# Tuning a nanobody against an S-protein homolog

The target, an S-protein homolog from Pentapetalae: MKAHNIFLLILGLATYITFISLKQQPYHHNYYYFGNNIYNIHIINGFTNNSSLPLIVWCSSDDDSGDIGGRALQERDDFSWSVETKFWKNTMYLCTMKLDQKRRKFQAFHGNRDVQRCNPTNHCFWLVKEDGFYFSNDEIYWQKDFSWI

The starting binder, a 125-residue nanobody: QVQLQESGGGLVQAGGSLRLSCAASGRTSSIRKMGWFRKAPGKEREFVAAISWIVGSIYYADSVKGRFAFSRDNAKNTVYLQMNSLKPEDTAVYYCVAPTPASTIDEYGDDIDYWGQGTQVTVSS

A model of the two together, with the target as the first chain:
């Protein structure tokens, strides 16, 4: 078998595995206008190394809707808060994360990005693991979004 | 700690039905997701169904979708798996599982914290 054919097989398998791993979500065209405009944002400490070191989380909004404040999350803890979206404003929450030497700042909620992907459940789950940050709207299907830096 | 105890397995003819139960005890306030896995002889352990209590949505493996129904008893720490239109291929040991919020549920259950002891389901042709 020529190297070209092996390359094509590997590429095809990689794309197939990626497709299966993302698990096909039905496309939901949300037509109901009276739909819930409240979203629940969760941050979960997904570390499993049995360390006593907590995940330090500090989140704040880009408007005057309030400083969510800081939390020290033990392994498996879930920290959550509610966000009410407005049609005239693109609400954003920025979180600073620290565990031991690992640090990351990221947008835990951004109306343009997250309303679409948190629907239809109106939940936005972030699972923070040693290798990075995983997103889900249902706690069943997870996708890795980014790593620590 | 969480303990899980399955019941309701047994022998049934193809096309028949069984209802599995899973009772949770111990520190059940931390339980937030539950599911079922199964292990057949000569096959790897496989995902059957799962639910998140917060979301309320129920997810099924393609091989059981439309035939199995996951439910819970709000008054008890008990979940059920109603298995209809059973096939010989459904023969397996069925395990109740309770992932923590930190656990992901994959096809093989490698990241799951709490497992029951299993209940045998045998479907004869």
């Amino acid at each position: 078998m020529k190297a070209h054919n092996i390359f094509l097989l590997i590429l095809g398998l990689a794309t197939y595995i990626t497709f299966i791993s993302l698990k096909q979500q039905p496309y939901h065209h949300n037509y109901y206008y009276f739909g819930n405009n409240i979203y629940n944002i969760h941050i979960i400490n997904g570390f499993t190394n049995n360390s006593s070191l907590p995940l330090i989380v500090w989140c704040s909004s880009d408007d005057d809707s309030g400083d969510i404040g800081g939390r020290a999350l033990q392994e498996r803890d879930d920290f959550s808060w509610s966000v009410e979206t407005k049609f005239w404003k693109n609400t954003m929450y920025l979180c600073t994360m620290k565990l031991d030497q690992k640090r990351r700042k990221f947008q835990a909620f951004h109306g343009n990005r997250d309303v679409q992907r948190c629907n239809p459940t109106n939940h936005c789950f972030w699972l923070v693991k040693e290798d990075g940050f995983y997103f889900s709207n249902d706690e069943i299907y997870w996708q890795k979004d980014f790593s620590w830096i | 700690q969480v303990q899980l105890q399955e019941s309701g397995g047994g022998l049934v003819q193809a096309g028949g039905s069984l209802r599995l139960s899973c009772a949770a005890s111990g520190r059940t306030s931390s339980i937030r997701k539950m599911g079922w896995f199964r292990k057949a002889p000569g096959k790897e352990r496989e995902f059957v169904a799962a639910i998140s209590w917060i979301v309320g949505s129920i997810y099924y493996a393609d091989s059981v979708k439309g035939r199995f129904a996951f439910s819970r008893d709000n008054a008890k720490n008990t979940v059920y798996l109603q298995m209809n239109s059973l096939k010989p291929e459904d023969t397996a040991v069925y395990y109740c599982v309770a992932p923590t919020p930190a656990s992901t549920i994959d096809e093989y259950g490698d990241d799951i914290d709490y497992w029951g002891q299993g209940t045998q389901v045998t479907v004869s042709s």

The site combines target strand residues, including I44, R76, D78, H123 and F125, with the loop residues T121 and N137 to W142. All three of the nanobody's binding loops, CDR1, CDR2 and CDR3, reach it. Numbering is sequential along each chain and follows no antibody scheme.

Every structure and outcome here is a computed prediction, and none comes from an experiment. Each design mutates the current lead, which is at first the starting nanobody.

## CDR2 and the middle of CDR3

Q: If V55M/T104N is made, is it predicted to lose its grip on the target?

A: Yes, its predicted grip loosens sharply. The binder's V55 sits against target T121, H123, F125 and D138, and its T104 against target W142. The variant has no reliable pose. Methionine may be too long for that patch, but either mutation could be responsible.

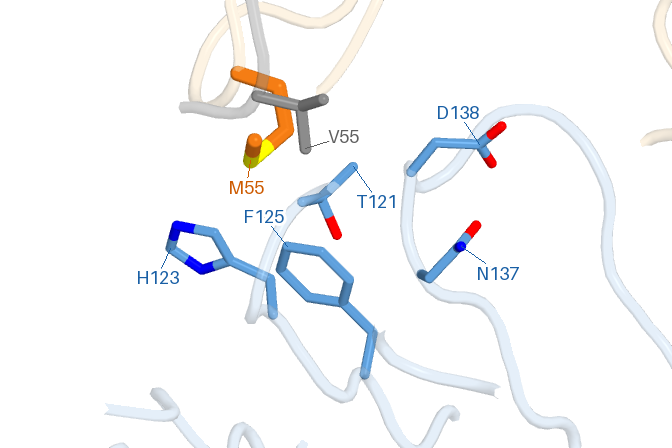
V55M beside target T121, H123, F125 and D138, with the old side chain gray, the new one orange and target residues blue. Each close-up shows one of several predicted models, with close polar atoms joined by dashes; only those that persist from model to model count as bonds in the text.

Q: Does S103P gain or lose predicted affinity?

A: It loses a great deal. The binder's S103 only grazes target W142, yet with proline the complex cannot be modelled with confidence. Proline restricts the backbone and removes its amide hydrogen, so it may disturb the shape of CDR3.

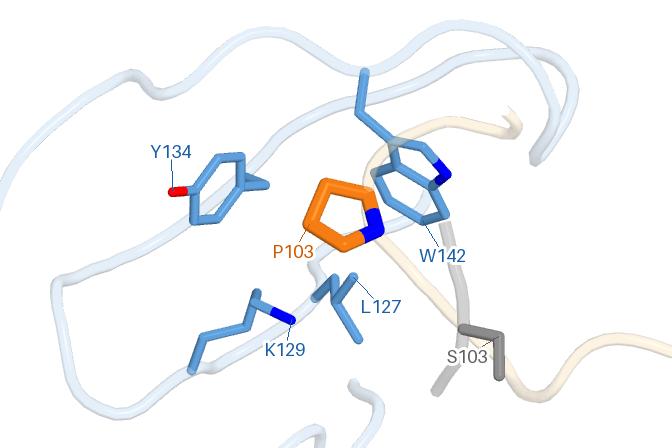
S103P laid onto the earlier design's pose, near target L127, K129, Y134 and W142.

Q: In predicted binding, is Y59R/I105L an improvement or a regression?

A: An improvement, and it becomes the current lead. The binder's Y59 hydrogen-bonds to target D138 and rests on D138, I140 and Y141. Arginine keeps that packing and forms a salt bridge with D138. L105 settles against target I140, which I105 only brushed, and the binder's A50 now meets I140 too. Either the charge pairing or the nonpolar contact could explain the gain.

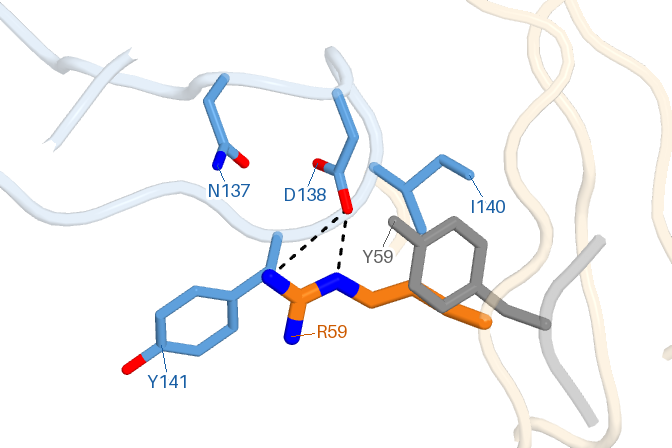
Y59R beside target D138, I140 and Y141.

## CDR2 against the acidic loop

Q: Does S52L raise predicted binding?

A: It doesn't; it lowers it greatly. The binder's S52 hydrogen-bonds to target E139, and the leucine variant has no dependable pose. Leucine could be too bulky here, or the hydrogen bond could matter.

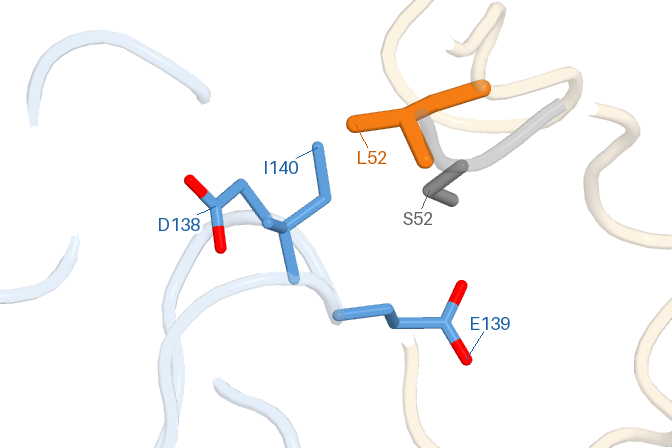
S52L beside target D138, E139 and I140.

Q: With S52A, would the modelled grip loosen?

A: No, it stays about the same, and the lead keeps serine. Alanine gives up the hydrogen bond to target E139 and packs against target I140. Since that bond appears dispensable, bulk is the likelier problem with leucine.

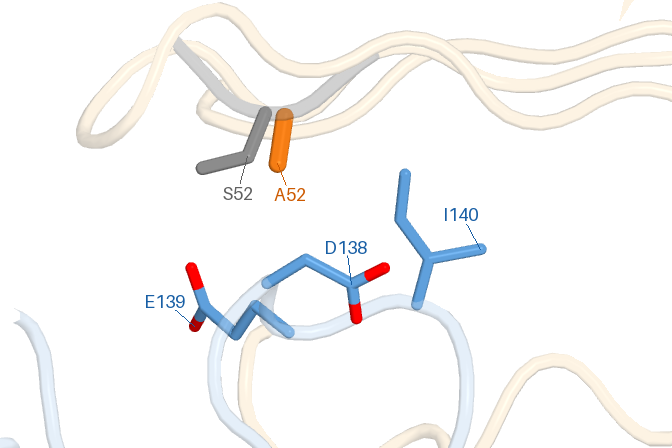
S52A beside target D138, E139 and I140.

Q: Is R59Q expected to gain or lose affinity?

A: Neither; predicted affinity hardly changes, and R59 stays. Glutamine replaces the salt bridge to target D138 with a hydrogen bond, while still lying against D138, I140 and Y141. A positive charge seems unnecessary here.

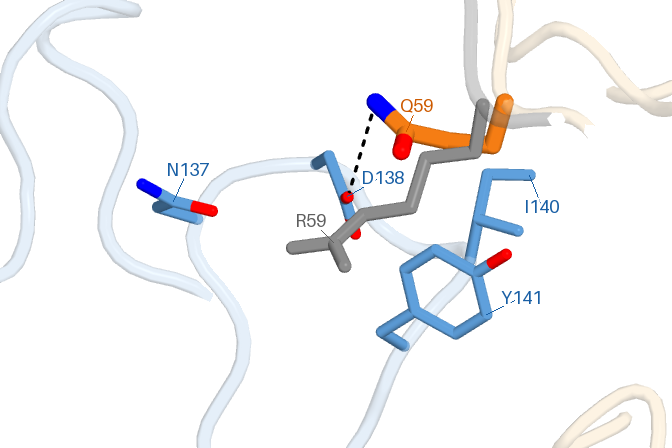
R59Q beside target D138, I140 and Y141.

## CDR3 and position 59

Q: For computed binding, is T100I/A102G a step forward or back from the current lead?

A: A step back. Isoleucine leans on target R76 as threonine does. The binder's A102 packs against target G46 and R76, whereas glycine only skims I44, G46 and L127. The binder's R32 also loses its packing on target E139. Lost contact may contribute, but this pair cannot show which mutation costs more.

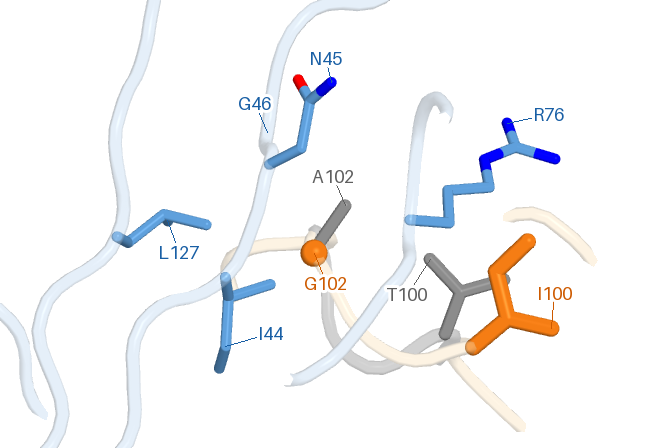
T100I/A102G among target I44, G46, R76 and L127.

Q: Does R59V strengthen binding in the model?

A: It doesn't; predicted binding is flat, and the lead stands. Valine can form no salt bridge or side-chain hydrogen bond, but it still touches target D138, I140 and Y141. Covering this surface appears to matter more than pairing with its charge, which hints that I105L drives the earlier gain.

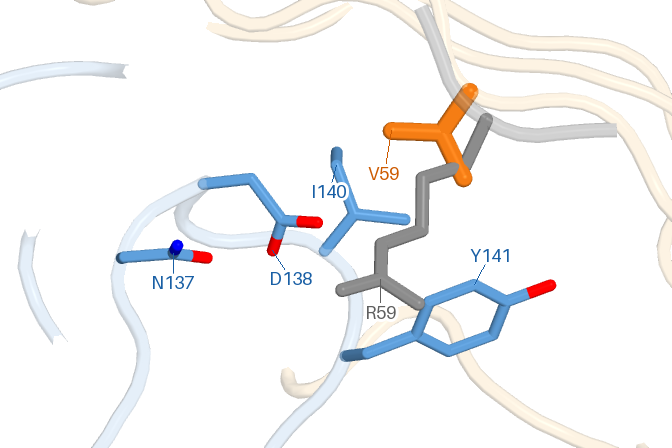
R59V beside target D138, I140 and Y141.

Q: Would R59Y/T100V be predicted to weaken the hold on the target?

A: Yes, severely. In the lead, R59 contacts target D138, I140 and Y141, and T100 contacts target R76, but the variant has no trustworthy pose. The starting nanobody accommodates tyrosine at 59, so suspicion falls on the loss of threonine's hydroxyl or on the combination. The contacts cannot settle it.

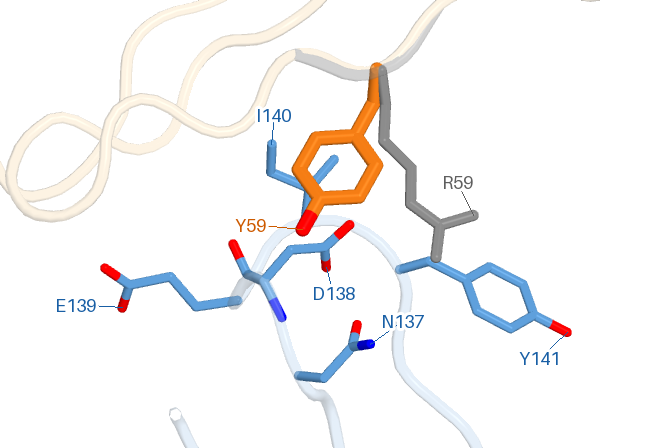
R59Y laid onto the earlier design's pose, near target D138, I140 and Y141.

Q: Does predicted affinity rise or fall with T104Y?

A: It falls. The binder's T104 touches target W142, and tyrosine extends this to L127, K129 and Y134. Meanwhile the binder's R32 and R59 lose their packing on target E139 and D138, respectively. The large ring may nudge the nanobody out of its better fit, so touching more residues need not help.

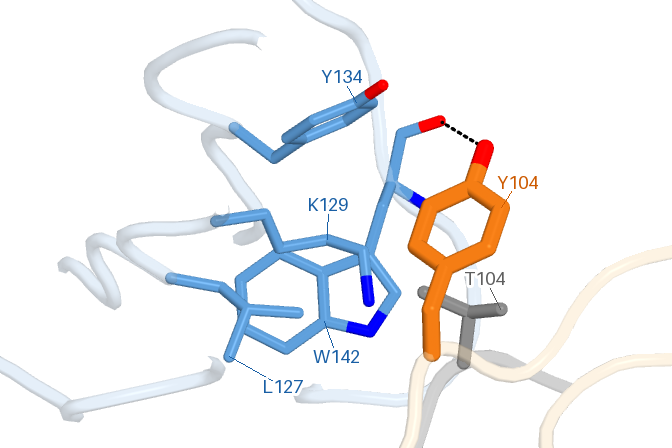
T104Y among target L127, K129, Y134 and W142.

Q: Is T104S/L105I a modelled improvement or a regression?

A: A regression. Serine still meets target W142, but isoleucine at 105 again makes only glancing contact with target I140. The binder's S52 also moves its hydrogen bond from target E139 to the backbone of D138. The result fits the idea that leucine's shape suits I140 better, though T104S may share the blame.

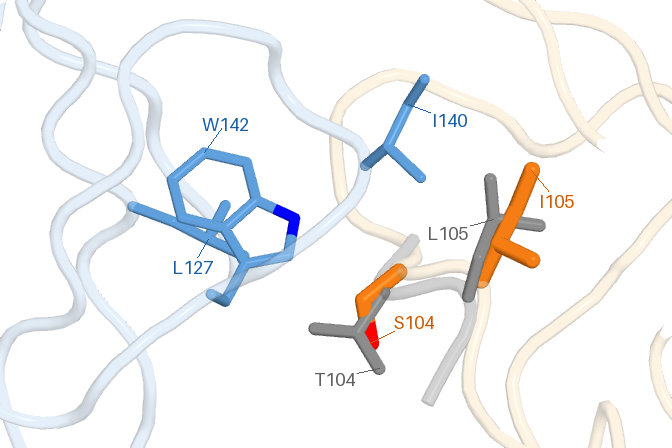
T104S/L105I beside target L127, I140 and W142.

## Around the target's I140

Q: Is A50V predicted to raise binding?

A: It is, and this design becomes the current lead. Valine, like alanine, packs against target I140, and its extra methyl groups probably fill the space better. The binder's K33 and S52 now touch I140 too, and S52 switches its hydrogen bond from target E139 to the backbone of D138. R59 loses its salt bridge to target D138, another sign that this charge pair is optional.

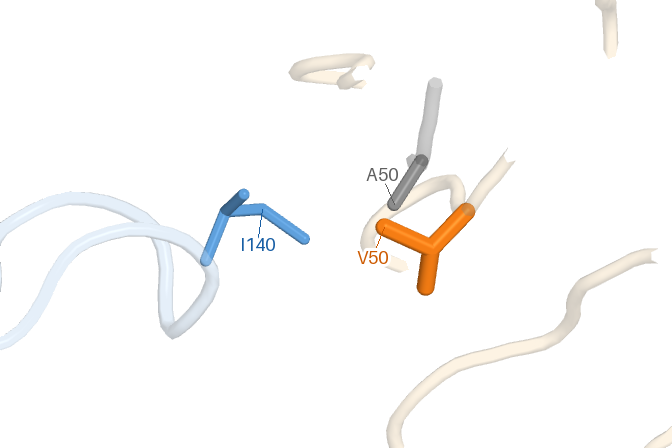
A50V beside target I140.

Q: If V50N/R59W is introduced, does the computed grip slacken?

A: Yes, by a wide margin. Polar asparagine scarcely reaches target I140, and tryptophan keeps the contact with target Y141 but loses I140. The binder's K33 comes away from I140 as well. The mutations cannot be separated, but together they uncover a nonpolar side chain that the lead surrounds, a plausible cause of the loss.

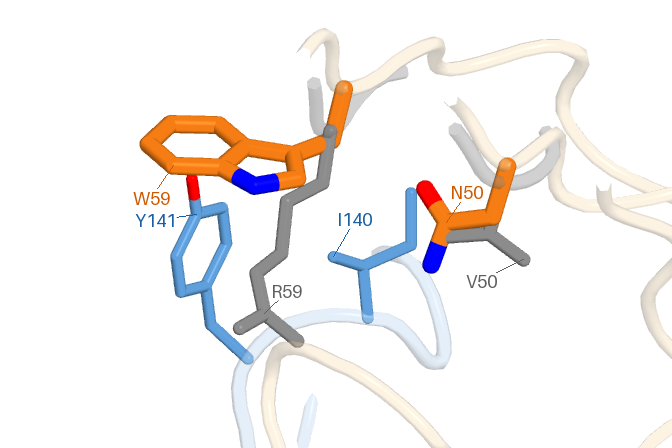
V50N/R59W beside target I140 and Y141.

## Across the strands and the loop

Q: Does R32F/D113Y gain or lose affinity in the prediction?

A: It loses heavily. The binder's R32 packs on target I44 and forms salt bridges with D78 and E139, while the binder's D113 pairs with target R76. Phenylalanine only leans on R76, and tyrosine finds no lasting contact. These complementary charges probably anchor the nanobody, although their individual worth is unknown.

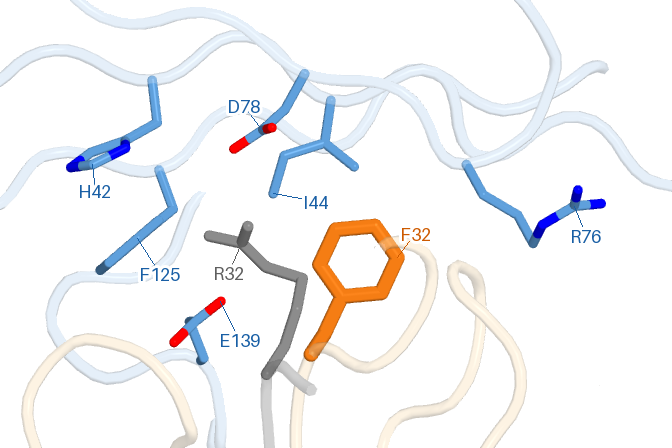
R32F near target I44, R76, D78 and E139.

Q: In predicted binding, is A102G an advance or a setback against the current lead?

A: An advance, and it takes over as the lead. By this stage the binder's A102 merely brushes target G46, L127 and K129, and glycine likewise just brushes L127 and W142. Next door, however, the backbone of the binder's P101 gains a hydrogen bond to target W142, perhaps through glycine's flexibility. The earlier setback with T100I/A102G may therefore reflect T100I, or a lead in which alanine had more contact to lose.

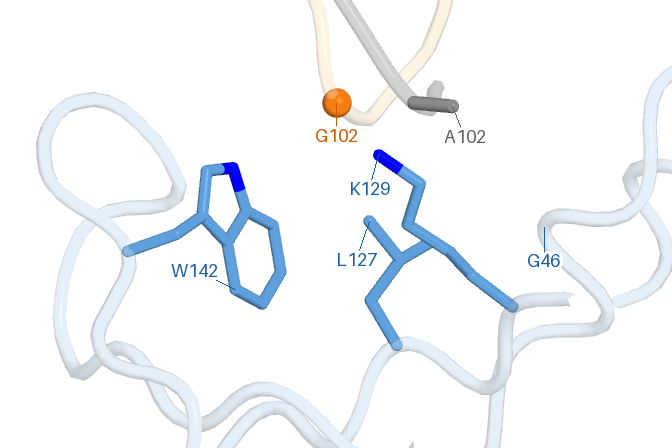
A102G near target G46, L127, K129 and W142.

Q: Does V50A/V55T increase computed binding?

A: It doesn't; it reduces it sharply. Alanine still touches target I140 but undoes an earlier gain. Threonine keeps valine's contacts with target T121, H123, F125 and D138 and adds a hydrogen bond to the D138 backbone. The binder's P101 loses its bond to target W142 and its packing on R76. A hydroxyl may suit the partly aromatic patch poorly, but its effect is not isolated.

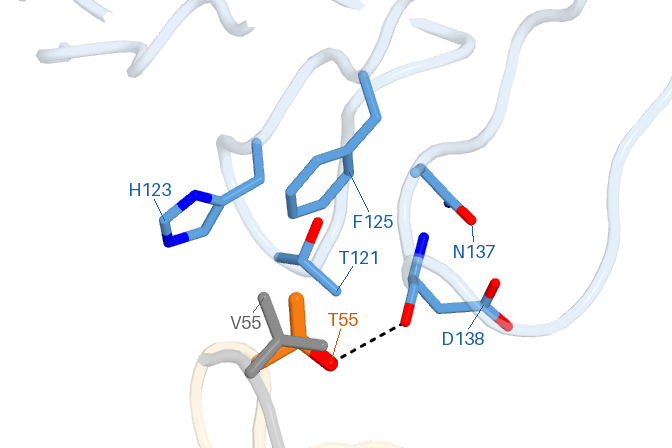
V55T among target T121, H123, F125 and D138.

Q: Would K33R be expected to loosen the grip?

A: No, the predicted grip is about the same, so K33 stays. Both side chains lie against target E139 and hydrogen-bond to its backbone. The binder's P101 loses its bond to target W142 while its G102 gains one to target K129, and such shifts may offset each other.

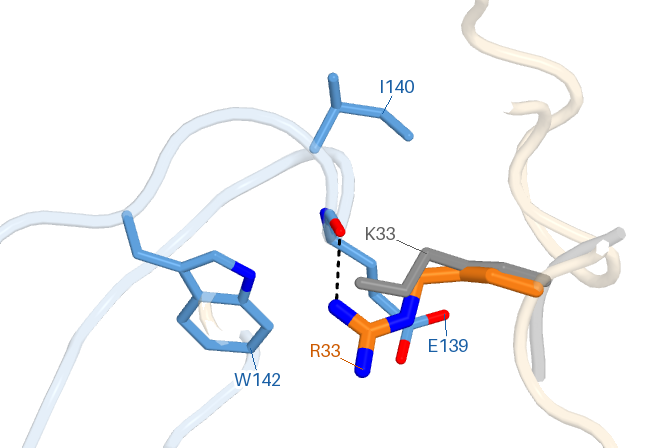
K33R beside target E139, I140 and W142.

## What this target wants

The best design carries A50V/Y59R/A102G/I105L. It is predicted to bind far better than the starting nanobody, with a confidently modelled interface.

Its sequence: QVQLQESGGGLVQAGGSLRLSCAASGRTSSIRKMGWFRKAPGKEREFVAVISWIVGSIRYADSVKGRFAFSRDNAKNTVYLQMNSLKPEDTAVYYCVAPTPGSTLDEYGDDIDYWGQGTQVTVSS

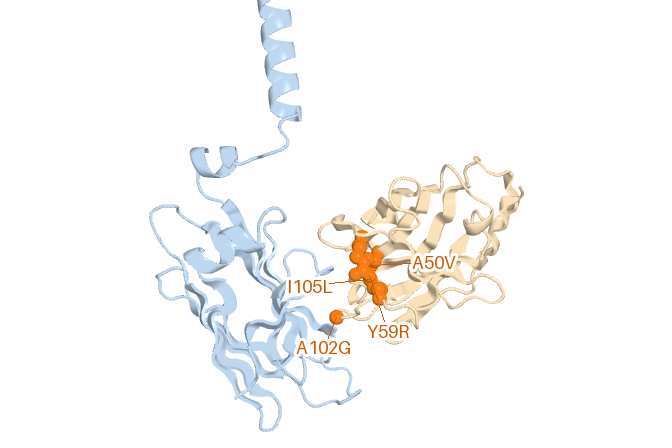
The whole final complex, with the target pale blue, the binder pale orange and side chains that differ from the start as orange spheres.

The predictions favor close nonpolar packing around target I140. Valine at binder position 50 has the clearest support, while the evidence for leucine at 105 comes from paired mutations. Position 59 should cover target I140 and Y141, which arginine, glutamine and valine do about equally well. Position 52 suits a small residue, serine or alanine.

They also favor keeping R32 against target D78 and E139, D113 against target R76, and lysine or arginine at 33 against the E139 backbone. V55 is best left on target T121, H123 and F125, since both designs that replace it fare badly, though each carries a second mutation. In CDR3, the preference is for threonine at 100 and 104 and, with V50 present, glycine at 102, alongside a backbone hydrogen bond from P101 to target W142.

The predictions argue against leucine at 52, proline at 103 and tyrosine at 104, and against combinations that uncover target I140 or remove the salt bridges of R32 and D113.